Reading the side chains of a minibinder against a winged helix-turn-helix protein

The chemical problem at this site is to cover exposed aromatic rings on the target's helices while also accommodating nearby lysines, arginines and polar loop backbone. The target is a winged helix-turn-helix domain-containing protein, and the binder has 79 residues. All structures and binding effects here are computed, and would need confirming at the bench.

Target: MAFTKLTTNQKTFLETYLRGTGKTLTAKDAKARFGIQQLPARMSEMKSAGLNVKTDVATTGATRYSITARDVNGSRAKMFIG

Starting binder: SDEEIAARILEVAKEIAHSVLRGRKKDDGGMTREEVRAKFRLLMRVYANDLGGTEEAERVKREFEEIVREVLAAMDELS

Backbone model:
């Protein structure tokens, strides 16, 4: 079950879950586990904000997203601090 | 149910805690103490709307604080 609709906090959650943790996430899992309907759009926004978003391809063919600890400038500072 | 929501929130928190501890072994770096505290504080804020002011919300808050304490202690042992 999705926890809740994370309309204003989705990027903060994704930064918390993915940044520097080594975890990956697909759009299907983001929807199913966290109610995030548009993971690719959120990842694109986070990449444009300066986070180092990485992708690869799962065995199912789905894109897996991850985020490194350091941003594109080498900083470890949180970007979506609430 | 509130218990089911609380269990899933705690599962995610423990998942992240284990990942933080694994990350300390890599050259790309573990988190600082301040980063760990900030990460779990933000995670709790993200889920606050799901729990409201229930008894389960207070239990989750206490368990989050315990998880953070355990992660910080484990980080010290790995240093």
């Amino acid at each position: 079950m999705a926890f809740t609709k994370l309309t204003t906090n989705q990027k903060t959650f994704l930064e918390t879950y993915l940044r520097g943790t080594g975890k990956t996430l697909t759009a299907k899992d983001a929807k199913a586990r966290f109610g995030i309907q548009q993971l690719p759009a959120r990842m694109s926004e986070m990449k444009s904000a300066g986070l180092n978003v990485k992708t690869d391809v799962a065995t199912t063919g789905a894109t897996r997203y991850s985020i490194t600890a350091r941003d594109v400038n080498g900083s470890r500072a949180k970007m979506f601090i609430g | 149910s509130d218990e089911e929501i609380a269990a899933r929130i705690l599962e995610v928190a423990k998942e992240i805690a284990h990942s933080v501890l694994r990350g300390r072994k890599k050259d790309d770096g573990g988190m600082t103490r301040e980063e760990v505290r900030a990460k779990f504080r933000l995670l709790m804020r993200v889920y606050a709307n799901d729990l409201g002011g229930t008894e389960e919300a207070e239990r989750v808050k206490r368990e989050f604080e315990e998880i953070v304490r355990e992660v910080l202690a484990a980080m010290d042992e790995l240093s």

Swapped positions always belong to the binder. Each step is compared with the working design, meaning the best so far, which is initially the starting binder.

Step 1. Quick pass on E to L at position 15 and V to L at 46: predicted binding suffers. In helix 1, binder E15 hydrogen-bonds to target Y17 and forms salt bridges with target K23 and R33, which leucine cannot do. In helix 2, V46 rests on target T12 and F13. The variant has no reliable placement, so the cause is uncertain.

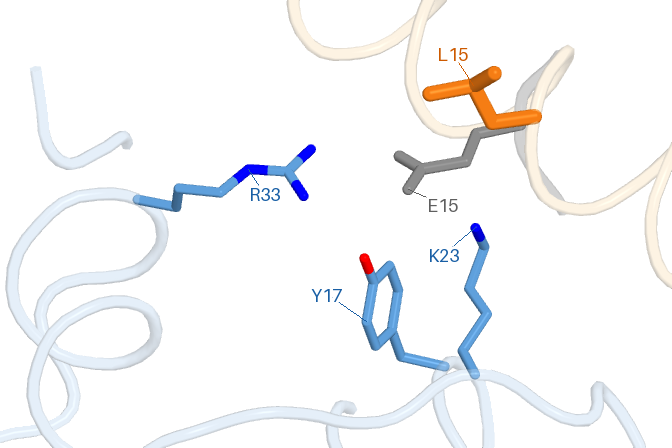
E to L at 15, overlaid on the earlier pose near target Y17, K23 and R33, with the old side chain gray, the new orange and the target blue. In every panel, a dashed line is a polar contact in that particular model; some don't hold up in repeat predictions, and the text doesn't count them.

Step 2. Given E to V at position 35, R to K at 45 and D to E at 50, all in helix 2, expected binding falls short of the working design. No dependable pose emerges. Valine forfeits the salt bridge to target R76. The other swaps keep charge but alter reach, where R45 bonds to the target's G82 backbone and D50 lies against target F3 and T4.

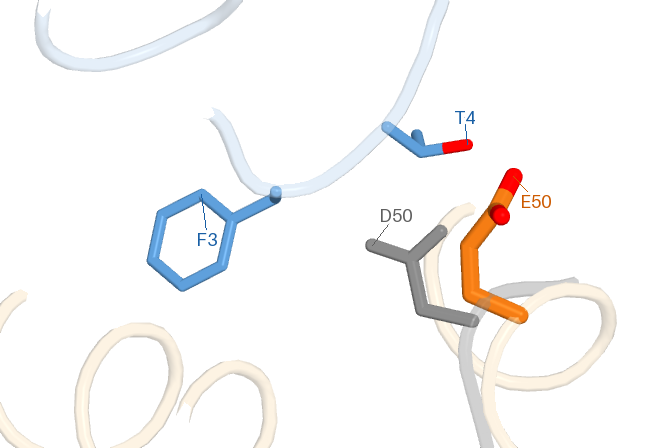
D to E at 50, overlaid on the earlier pose beside target F3 and T4.

Step 3. The predicted effect of V to I at position 12 and D to N at 50 is a reduction in binding. Isoleucine adds bulk in helix 1 where valine meets target Y17 and F34, and asparagine removes a charge. Both are mild swaps, and the uncertain pose offers no explanation.

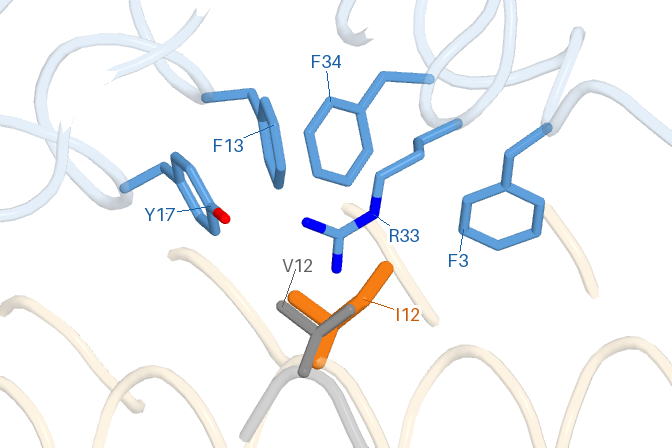
V to I at 12, with target F3, F13, Y17, R33 and F34.

Step 4. Model output for D to E at position 28 and L to T at 43: impaired binding. Loop residue D28 only grazes target R76, whereas L43 in helix 2 covers target F13 and T16. Smaller, polar threonine may cover them poorly, though the variant's placement is unresolved.

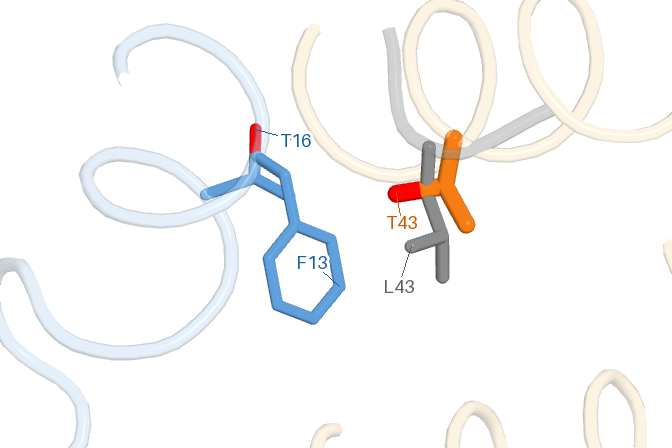
L to T at 43, overlaid on the earlier pose by target F13 and T16.

Step 5. Quick pass on R to M at position 8 and E to Q at 15: binding looks weaker in the prediction, with no settled pose. R8 in helix 1 leans on target F3. Glutamine keeps glutamate's shape but not its charge, so the lost salt bridges are a plausible cause.

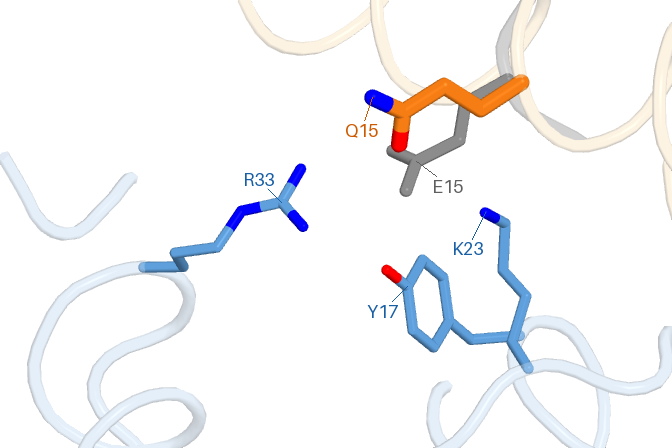
E to Q at 15, overlaid on the earlier pose near target Y17, K23 and R33.

Step 6. Given I to L at position 5, E to S at 15 and Y to E at 47, expect weaker binding. I5 in helix 1 and Y47 in helix 2 only brush target F3 and F13, respectively. Serine is short and neutral, and the new acid lands near an aromatic ring. Either could hurt, but the pose is too doubtful to say.

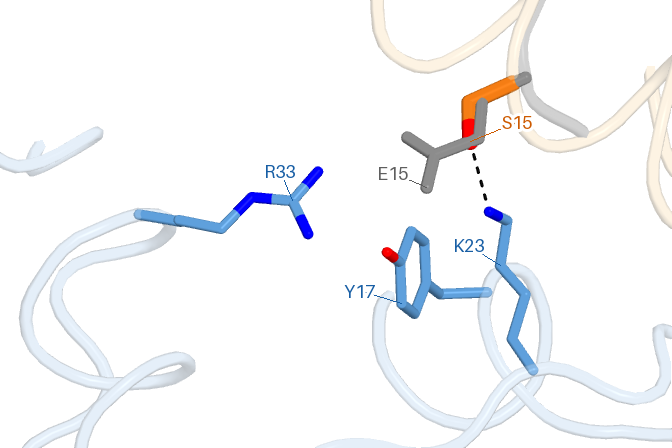
E to S at 15, with target Y17, K23 and R33.

Step 7. The computed effect of E to A at position 15 and R to S at 45 is reduced binding, without a trustworthy pose. Alanine offers target Y17, K23 and R33 no polar partner, and serine probably cannot reach the target's G82 backbone. The working design is still the starting one.

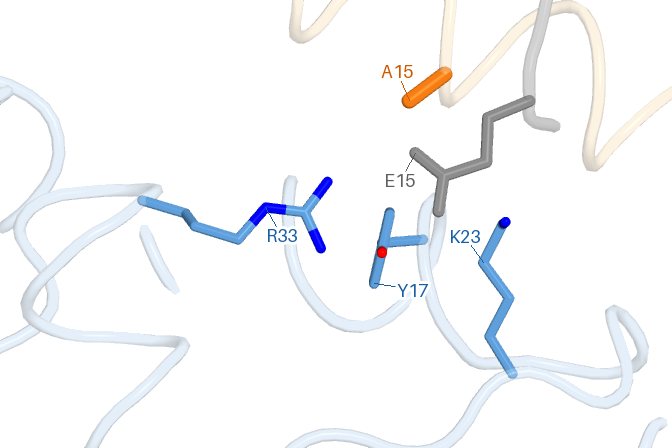
E to A at 15, with target Y17, K23 and R33.

Step 8. Model output for E to D at position 15, M to L at 31 and D to N at 50: improved binding. Aspartate keeps the salt bridge to target K23 but loses Y17 and R33. Loop residue 31 moves from target G20 to M79, which binder E35 now touches too. Residue 50 trades packing on target F3 and T4 for light contact with T4 and K5. These contacts do not clearly explain the gain, but all three swaps carry forward.

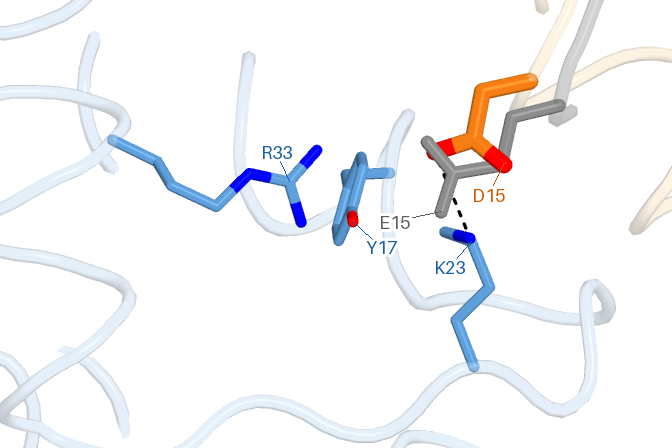
E to D at 15, with target Y17, K23 and R33.

Step 9. Quick pass on D to E at position 15 and L to K at 42: predicted binding improves. The longer acid regains target Y17 and R33. In helix 2, residue 42 goes from packing on target F80 to lying along target T12 and forming a salt bridge with the target's own E15. Better charge pairing on both helices probably helps, and both swaps stay.

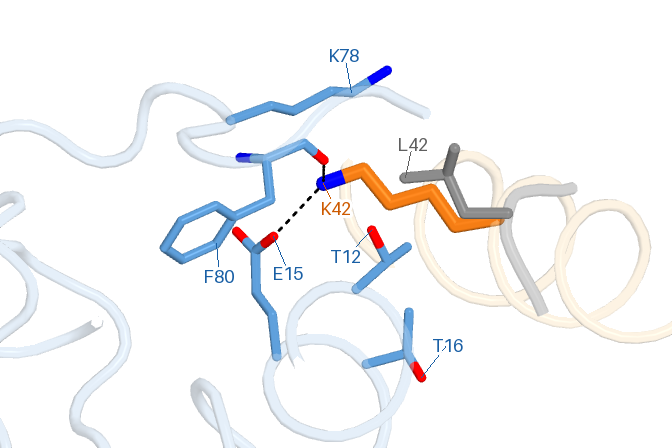
L to K at 42, with target T12, E15, T16, K78 and F80.

Step 10. Given I to E at position 9 and K to R at 39, expected binding falls far below the working design. I9 in helix 1 hardly meets target F3, but K39 in helix 2 hydrogen-bonds to the backbone of target E15, T16 and R19. Arginine's broad tip may not fit there, although no convincing pose shows it.

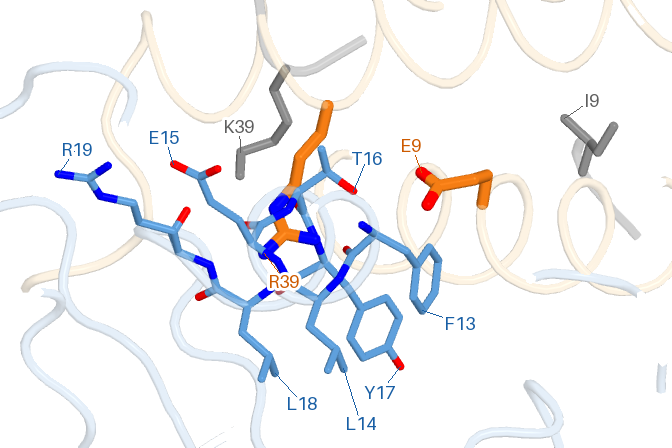
K to R at 39 and I to E at 9, overlaid on the earlier pose with target F13 through R19.

Step 11. The predicted effect of S to D at position 19, E to N at 35 and R to Y at 41 is a large loss of binding, with placement uncertain. S19 in helix 1 sits against target T21 and bonds to K23, perhaps leaving little room for aspartate. Asparagine gives up the salt bridge to target R76. R41 in helix 2 has no lasting target contact to lose.

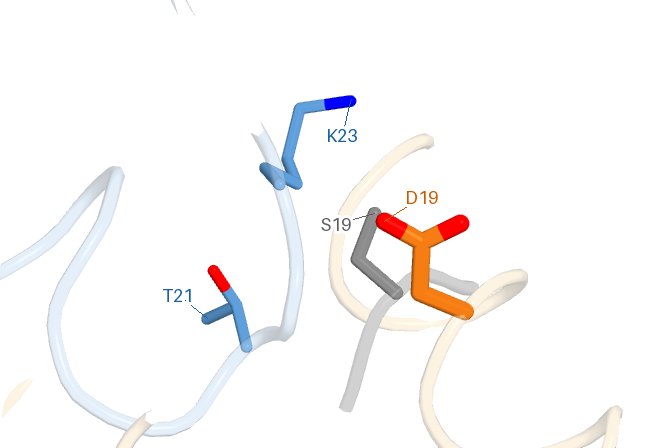
S to D at 19, overlaid on the earlier pose beside target T21 and K23.

Step 12. Model output for L to Y at position 31 and K to E at 39: severely impaired binding, and no credible pose. Tyrosine adds bulk where leucine now meets target G20. Glutamate cannot donate lysine's hydrogen bonds and would probably repel the target's backbone oxygens.

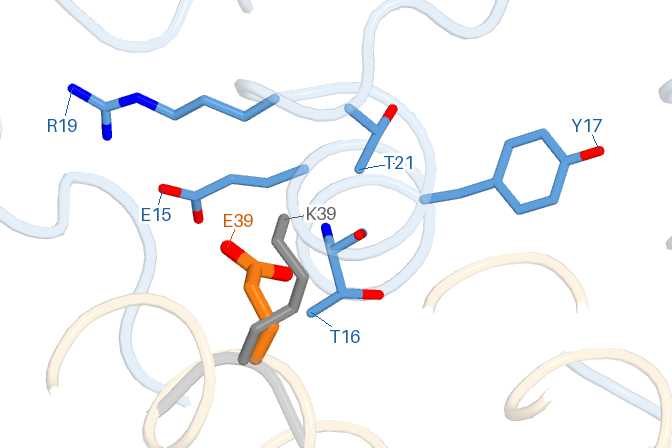
K to E at 39, overlaid on the earlier pose near target E15, T16, Y17, R19 and T21.

Step 13. Quick pass on V to I at position 12 and S to G at 19: predicted binding improves greatly. Residue 12 shifts from target F13 and Y17 to F13 and F34. Glycine gives up the bond to target K23 and only skims the target loop from G20 to K23. Binder L31, V46 and Y47 gain packing on target A69, N9 and L6, respectively, suggesting closer seating. Both swaps are kept. Isoleucine was also in the losing step 3, so context seems to matter.

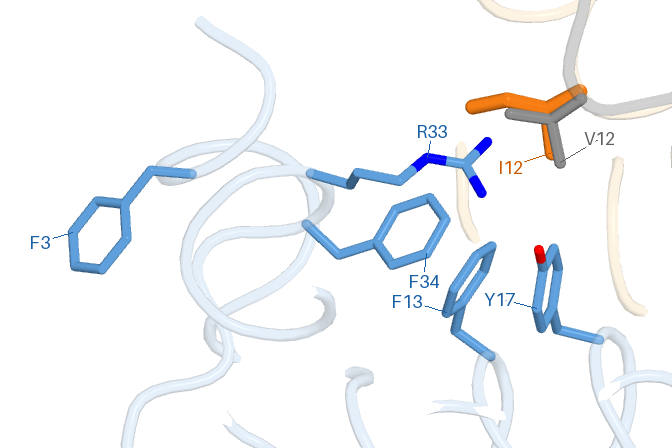
V to I at 12, with target F3, F13, Y17, R33 and F34.

Step 14. Given I to W at position 9, E to W at 15 and T to E at 32, expect far weaker binding. I9 has no persistent target contact, and loop residue T32 just grazes target R70. Tryptophan at 15 removes the acid and may crowd target Y17, though the pose is indeterminate.

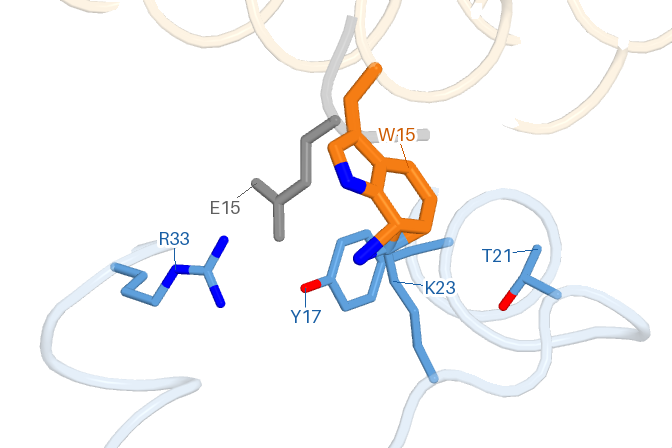
E to W at 15, with target Y17, T21, K23 and R33.

Step 15. The computed effect of G to D at position 29 and G to Y at 30, both in the loop, is reduced binding. D29 gains contact with target T68 and A69, but binder D27 loses it as the pose shifts. Residue 30 exchanges a backbone hydrogen bond to target R70 for packing on R76. The new contacts seem merely to displace old ones.

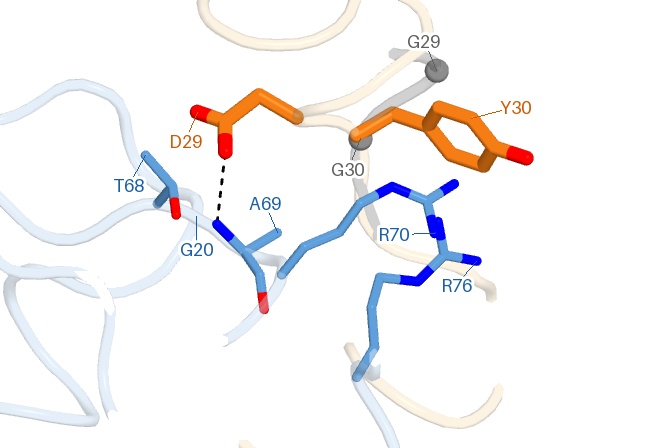
G to D at 29 and G to Y at 30, with the old binder overlaid on the new pose near target G20, T68, A69, R70 and R76.

Step 16. Model output for G to H at position 19 and T to D at 32: sharply impaired binding. Histidine puts a ring where glycine skims the target loop, and aspartate adds charge near target R70. Crowding at 19 would fit steps 11 and 13, but this remains an inference without a firm pose.

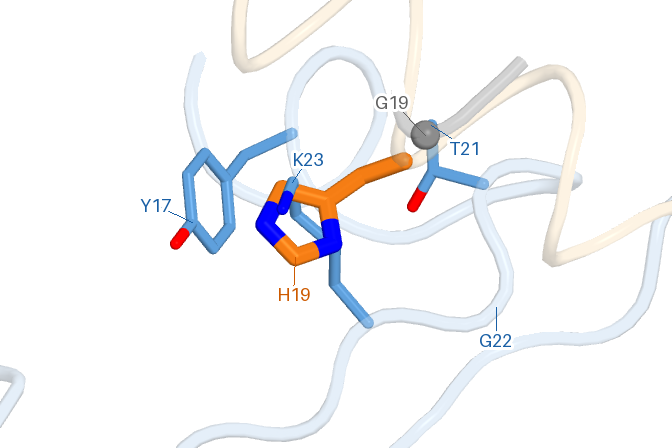
G to H at 19, overlaid on the earlier pose by target Y17, T21, G22 and K23.

Step 17. Quick pass on V to A at position 20 and L to I at 43: predicted binding drops steeply. In helix 1, residue 20 loses its light touch on target G20. Isoleucine, which branches nearer the backbone, keeps target T16 but loses F13. The pose shifts, and binder E15 loses its salt bridge to target K23, so the damage appears to spread.

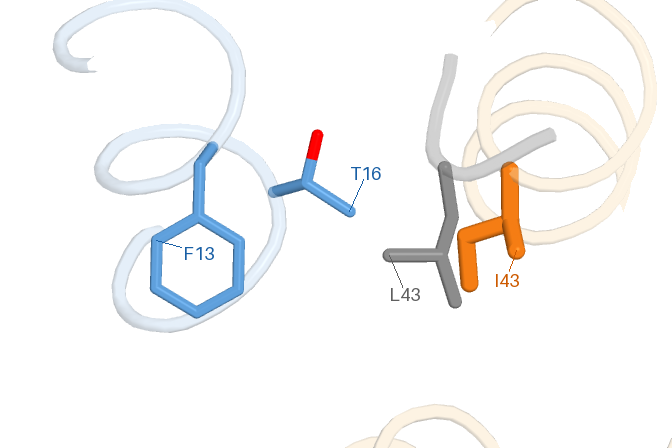
L to I at 43, with target F13 and T16.

Step 18. Given I to F at position 5 and R to S at 45, expected binding trails the working design. Neither old residue now holds a consistent target contact. Phenylalanine only brushes target A2, serine finds no partner, and binder G30 gains a backbone bond to target R76. The contacts do not explain the loss.

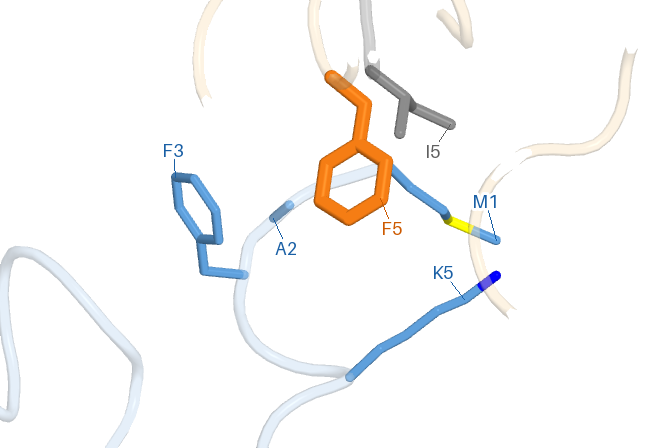
I to F at 5, with target M1, A2, F3 and K5.

The overall best is the step 13 design, predicted to bind far better than the start, with a confidently modelled interface. It retains V to I at 12, S to G at 19, M to L at 31, L to K at 42 and D to N at 50.

Final binder: SDEEIAARILEIAKEIAHGVLRGRKKDDGGLTREEVRAKFRKLMRVYANNLGGTEEAERVKREFEEIVREVLAAMDELS

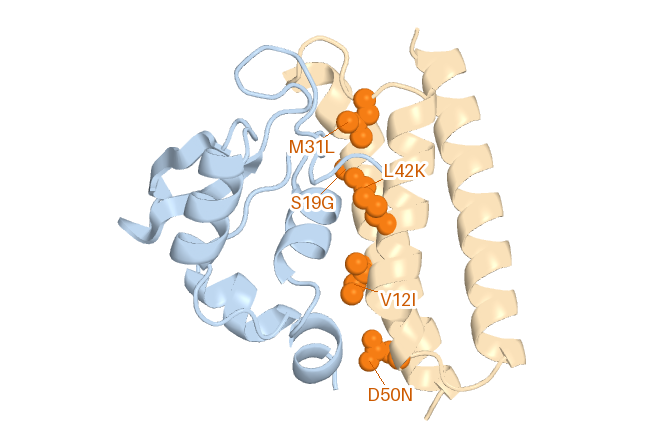
The final complex, with the target pale blue, the binder pale orange and side chains differing from the start as orange spheres.

Because the swaps came in groups, individual credit is tentative. The predictions favor hydrophobic cover over target F13, Y17 and F34, supplied by binder I12, I16, L43, V46 and Y47. Around that patch they favor an acid at 15, with glutamate reaching target Y17, K23 and R33, and another at 35 facing target R19, R70 and R76. Lysine suits 39, against the target backbone, and 42, opposite target E15. Glycine suits 19, and the loop fares best with glycines at 29 and 30 and leucine at 31. The predictions argue against neutralizing 15 or 35, replacing K39, adding bulk at 19, or putting threonine or isoleucine at 43.